# Changing an antibody Fv residue by residue against a CopY family transcriptional regulator

The target is a CopY family transcriptional regulator from the Microgenomates group, or possibly one domain of it: MKSSLGQLEQRVMDIVWEKKLCSTREILIVLKKERKIAYTTVATILQRLHHKELLNREKKNNGYIYFPKLTREKYTKNIARLFLKNFVGSFGNIGIASFAESVDKLPQKKKKYFLKILEEHDKNK

The starting binder is an antibody Fv: VH: EVQLLESGGGLVQPGGSLRLSCAASGFTFSKYDMSWVRQAPGKGLEWVSAILENGISTYYADSVKGRFTISRDNSKNTLYLQMNSLRAEDTAVYYCARGHGRTFLYFDLWGRGTLVTVSS VL: QSVLTQPPSVSAAPGQKVTISCSGSSSNVDGDILSWYQQLPGTAPKLLIYDDDKRPSGIPDRFSGSKSGTSATLGITGLQTGDEADYYCGTLYRKEAGVVFGGGTKLTVL

Binder residues are labelled HC for the heavy chain and LC for the light chain, and numbering runs sequentially along each chain rather than by an antibody scheme. All structures and binding outcomes here are computed predictions, with no experimental measurement behind them.

In the starting model, CDR-H3 lies across target E18, K19, K20 and L21, where a helix runs into a loop. Target K20 is surrounded by residues of both chains and forms a salt bridge with LC D51. CDR-H2 meets the helix bearing target E26 and I29, while CDR-L3 covers the target's strand residues E58, I65 and F67.

Each mutant is built on and compared with the template, meaning the best design so far. The starting Fv is the first template.

## LC K54→Y

The LC K54→Y mutant underperforms the template in silico by a wide margin. The CDR-L2 lysine has no stable contact with the target, yet with tyrosine the Fv cannot be placed reliably. No lost contact explains this, although the positive charge may offer a longer-range attraction to target E73.

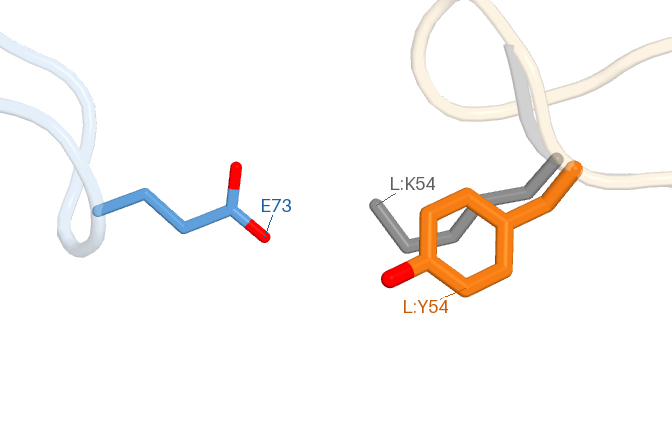
LC K54→Y is overlaid on the template's pose near target E73, with the old side chain in gray, the new one in orange and the target residue in blue. The close-ups each come from a single predicted structure, whose polar contacts are dashed; the text counts only contacts that most of the models share.

## LC A97→L

With LC A97→L, predicted affinity increases. Alanine at this CDR-L3 position touches only target I65, whereas leucine also reaches target E58 and K60. Elsewhere, the backbone of HC T58 gains a hydrogen bond to target K60.

Charged residues have hydrocarbon stems that a nonpolar neighbor can rest against, so leucine probably covers strand surface that alanine is too short to reach. The change is carried forward in the new template.

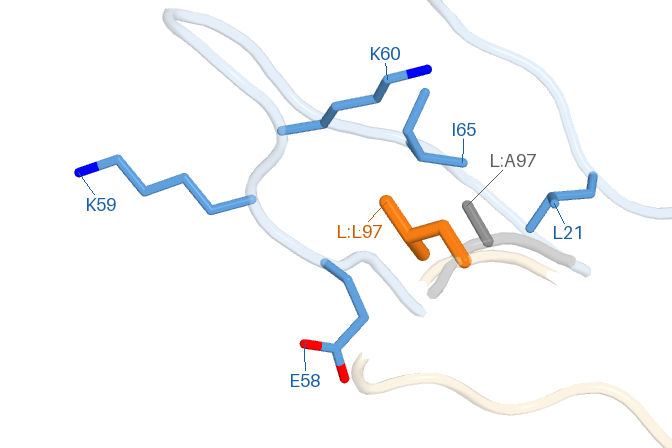
LC A97→L is shown with target L21, E58, K59, K60 and I65.

## HC F104→W

Predicted affinity decreases with HC F104→W. Both aromatic side chains rest against target L21 from CDR-H3, so the larger ring system finds no new partner. The contacts do not reveal the cause, but phenylalanine may simply fit the space better.

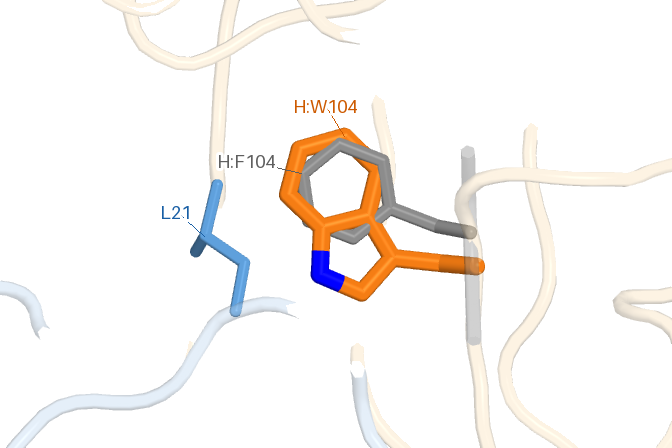
HC F104→W is shown beside target L21.

## LC I33→E

LC I33→E causes a large decrease in predicted affinity. In the current template, this CDR-L1 isoleucine makes no persistent target contact. Glutamate forms a salt bridge with target K20, while neighboring LC D32 loses its contact with target T71.

Target K20 already pairs with LC D51, and another carboxylate may not repay the cost of shedding its water. A new salt bridge does not guarantee a better design.

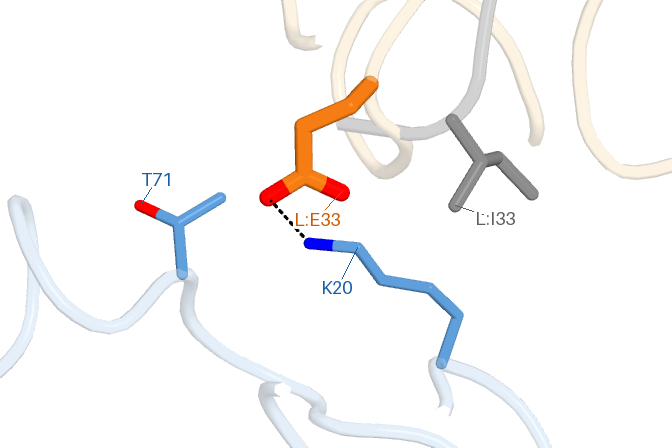
LC I33→E is shown with target K20 and T71.

## HC T58→G

The HC T58→G mutant underperforms in silico. The hydrogen bond from this CDR-H2 position to target K60 survives, since it uses the backbone. HC D33 gains a salt bridge and HC R102 a backbone hydrogen bond, both to target K19, and LC K54 pairs with target E73. However, HC S57 no longer fits closely against target E26.

Glycine allows more backbone motion, and a looser CDR-H2 may cost more than the new polar contacts return.

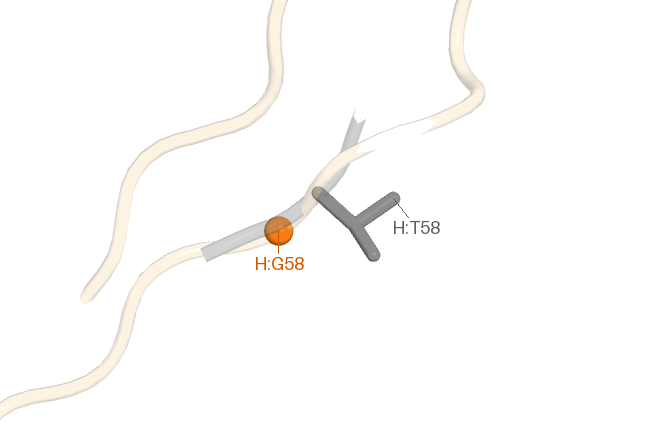
HC T58→G is shown with no target residue near enough to draw.

## HC S57→N

Under HC S57→N, predicted affinity falls steeply. The CDR-H2 serine sits against target E26 and hydrogen bonds to it. With asparagine, the Fv adopts a different pose, in which this residue only grazes target E18 and K19. Asparagine can also donate hydrogen bonds, so the likely difficulty is its greater size and different geometry.

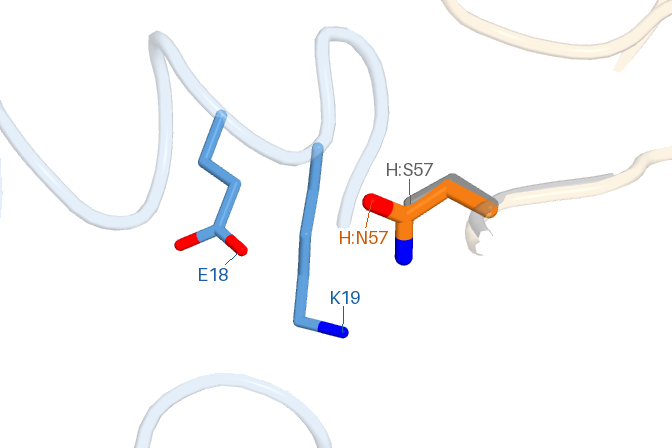
HC S57→N is shown near target E18 and K19, with the template overlaid on the mutant's pose.

## LC D32→F

LC D32→F leaves predicted affinity about the same. The CDR-L1 aspartate touches target T71, while phenylalanine lies against target K20 and F67 instead. A salt bridge also appears between LC K54 and target E73. The exchange seems to be an even one, and the template keeps its aspartate.

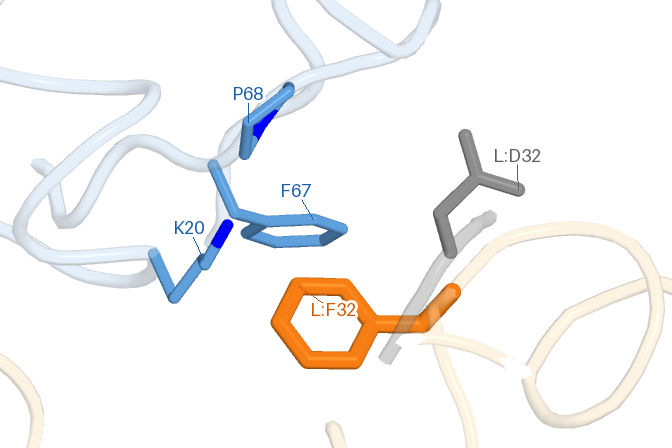
LC D32→F is shown with target K20, F67 and P68, with the template overlaid on the mutant's pose.

## LC R94→T

In silico, LC R94→T underperforms severely. The CDR-L3 arginine lies against target E58 and F67, and the threonine mutant yields no trustworthy binding arrangement. Arginine's long stem and flat, charged tip suit an aromatic surface with an acidic neighbor. Threonine is probably too short to do the same job.

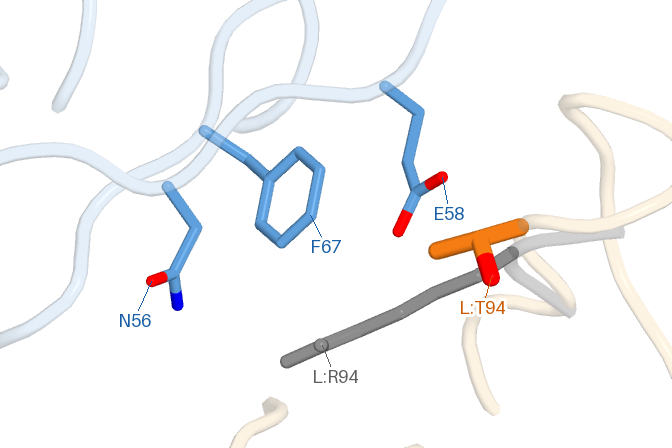
LC R94→T is overlaid on the template's pose beside target N56, E58 and F67.

## LC K54→D

Predicted affinity decreases sharply with LC K54→D. As with tyrosine, replacing a lysine that has no lasting target contact leaves the Fv's placement uncertain. These very different replacements both remove a positive charge, which suggests that the charge matters near target E73. The template's contacts alone cannot confirm this.

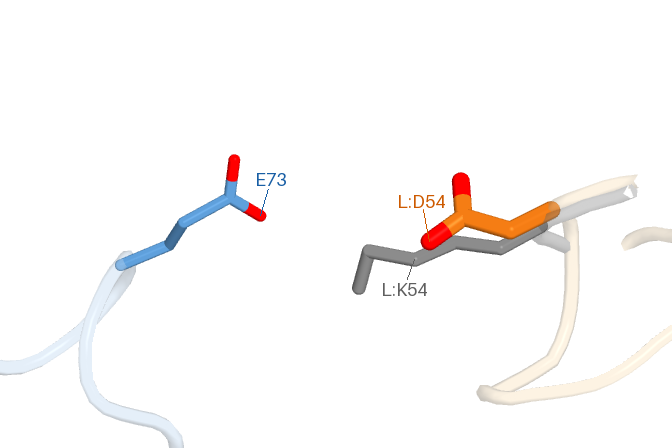
LC K54→D is overlaid on the template's pose near target E73.

## LC D32→T

The LC D32→T mutant performs on a par with the template in silico. Threonine gives up the aspartate's contact with target T71 and finds no regular partner, while LC K54 again forms a salt bridge with target E73. Together with the phenylalanine result, this suggests that the side chain at LC 32 matters little. The change is not kept.

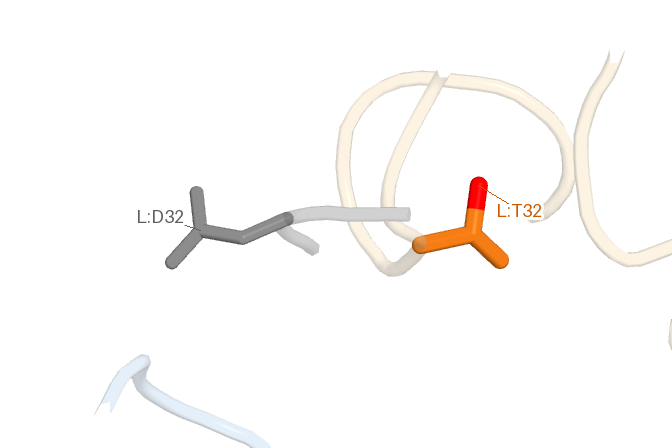
LC D32→T is shown with the template overlaid on the mutant's pose and no target residue in drawing range.

## HC T103→S

HC T103→S lowers predicted affinity. Both versions of this CDR-H3 residue hydrogen bond to the backbone of target K19 and touch target K19 and K20, so the contacts leave the loss unexplained. Threonine's extra methyl group may tighten the fit or help hold the hydroxyl in position.

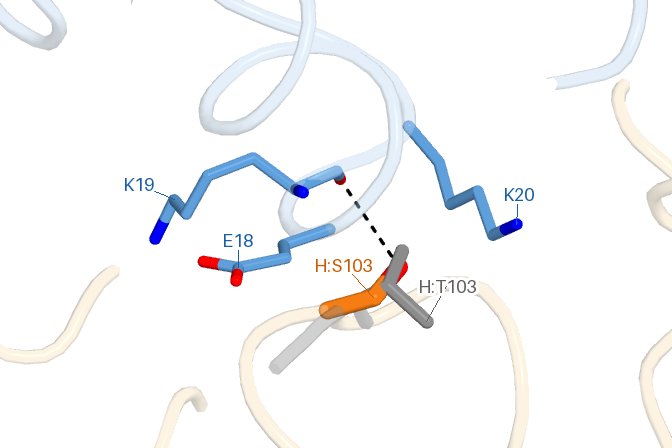
HC T103→S is shown with target E18, K19 and K20.

## HC S57→K

A large drop in predicted affinity follows HC S57→K. Lysine might look like a natural partner for target E26, but the serine's close, hydrogen-bonded contact gives way to a complex that cannot be modelled with confidence. Both asparagine and lysine are bigger than serine, so the position appears to need a small donor more than an opposite charge.

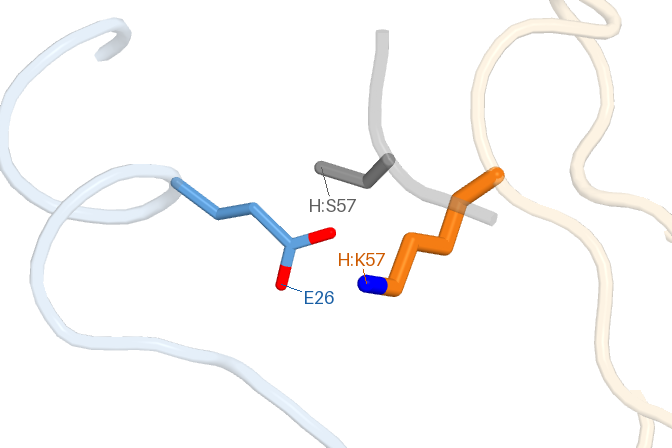
HC S57→K is shown beside target E26.

## HC L105→I

The HC L105→I mutant outperforms the template in silico. Either isomer rests against target K20 from CDR-H3, and the differences appear elsewhere. LC D32 recovers the backbone hydrogen bond to target K20 seen in the starting Fv, and LC L97 now reaches target F67.

Isoleucine branches closer to the backbone, which may shape the loop so that the light chain settles more closely on the target. This mutant, which also carries LC A97→L, becomes the template.

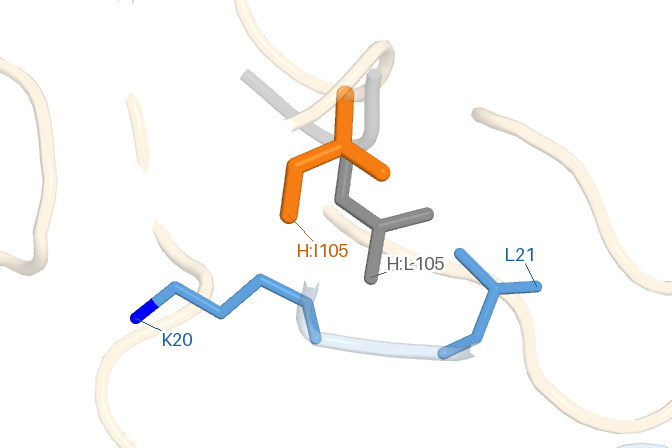
HC L105→I is shown with target K20 and L21.

## HC I105→R

With HC I105→R, predicted affinity decreases greatly. Isoleucine gives target K20 a nonpolar neighbor, whereas arginine leaves the Fv without a dependable position on the target. A bulky positive side chain next to that lysine probably brings both crowding and repulsion, neither of which would be expected from leucine or isoleucine.

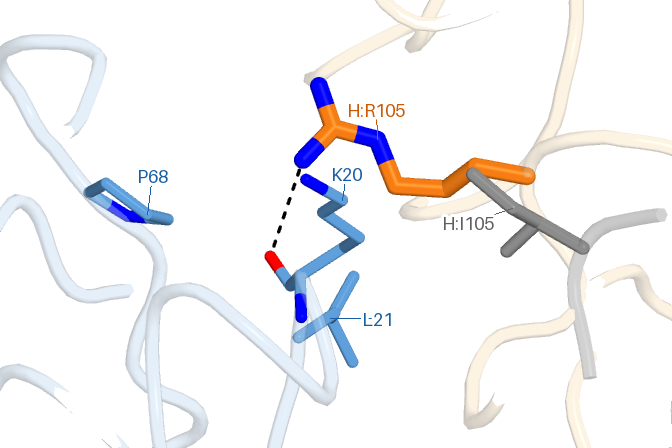
HC I105→R is shown with target K20, L21 and P68.

## LC G31→N

Predicted affinity is essentially unchanged by LC G31→N. The CDR-L1 glycine only brushes target T71, and asparagine makes no consistent contact. LC I33 comes up against target K20 as LC D32 loses its backbone hydrogen bond to the same lysine. These shifts may offset each other, and the template retains glycine.

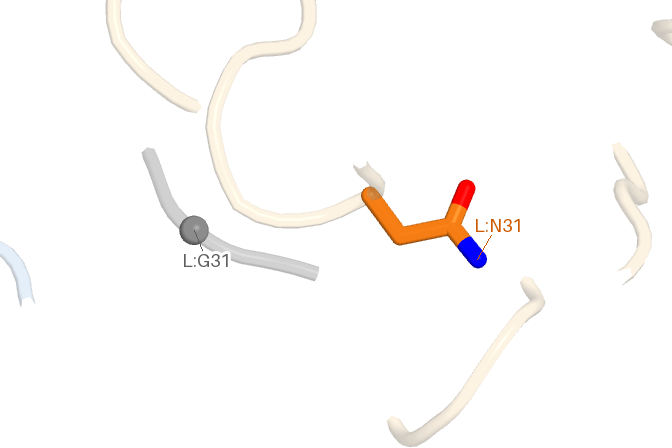
LC G31→N is shown with the template overlaid on the mutant's pose and no target residue close enough to appear.

## HC Y106→D

HC Y106→D underperforms heavily in silico. The CDR-H3 tyrosine has just a glancing contact with target K20, and aspartate holds no stable one. The loss comes even though HC D33 and the backbone of HC R102 gain polar bonds to target K19, and LC I33 meets target K20.

The contacts do not account for the result. Tyrosine may support the shape of CDR-H3 or its fit against the light chain, roles that a small charged residue would fill poorly.

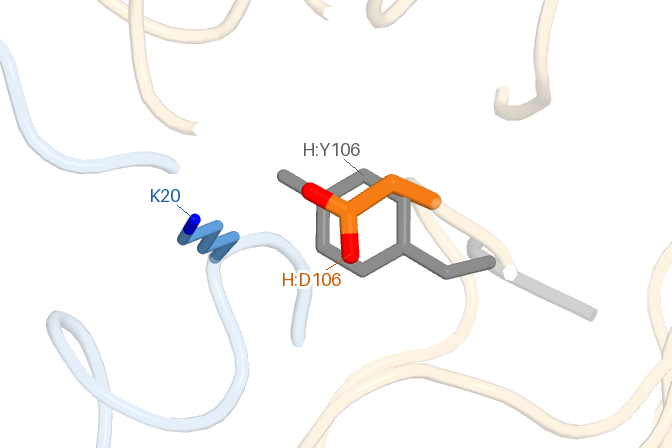
HC Y106→D is shown near target K20.

## The final design: HC L105→I / LC A97→L

The best design overall carries HC L105→I / LC A97→L. It far outperforms the starting Fv in silico, although its interface is predicted with only moderate confidence.

Final sequence: VH: EVQLLESGGGLVQPGGSLRLSCAASGFTFSKYDMSWVRQAPGKGLEWVSAILENGISTYYADSVKGRFTISRDNSKNTLYLQMNSLRAEDTAVYYCARGHGRTFIYFDLWGRGTLVTVSS VL: QSVLTQPPSVSAAPGQKVTISCSGSSSNVDGDILSWYQQLPGTAPKLLIYDDDKRPSGIPDRFSGSKSGTSATLGITGLQTGDEADYYCGTLYRKELGVVFGGGTKLTVL

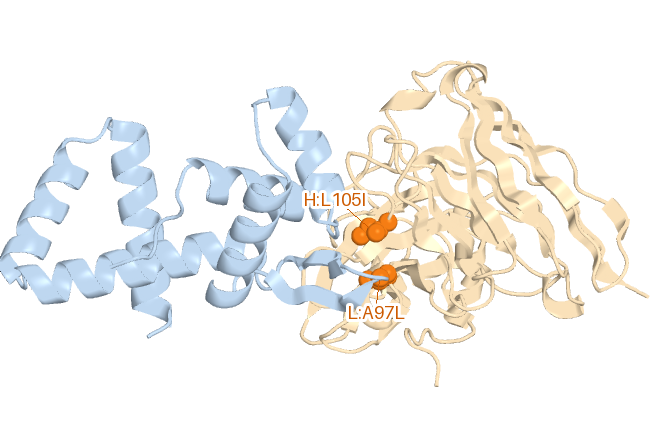
The whole final complex is shown with the target in pale blue, the binder in pale orange and the side chains of HC I105 and LC L97 as orange spheres.

## What this target wants from a binder

Around target K19, K20 and L21, the predictions favor a closely fitted CDR-H3: threonine over serine at HC 103, phenylalanine over tryptophan at HC 104, and isoleucine over leucine at HC 105. LC D51 supplies the countercharge to target K20. Near that lysine, the models argue against adding an acid at LC 33 or HC 106, or an arginine at HC 105.

At target E26, the modelled interface uses hydrogen bonds from HC S57 and HC Y59. Small serine is favored over asparagine or lysine at HC 57, and threonine over flexible glycine at HC 58.

On the target's strands, the predictions reward reach. Leucine at LC 97 spans target K60, I65 and F67, while LC L92 and the long side chain of LC R94 also cover target F67.

At the edge of the site, LC 31 and LC 32 tolerate the changes tried without benefiting from them. LC K54 and HC Y106, by contrast, are best left in place, since replacing either sharply reduces predicted affinity despite how little they touch the target.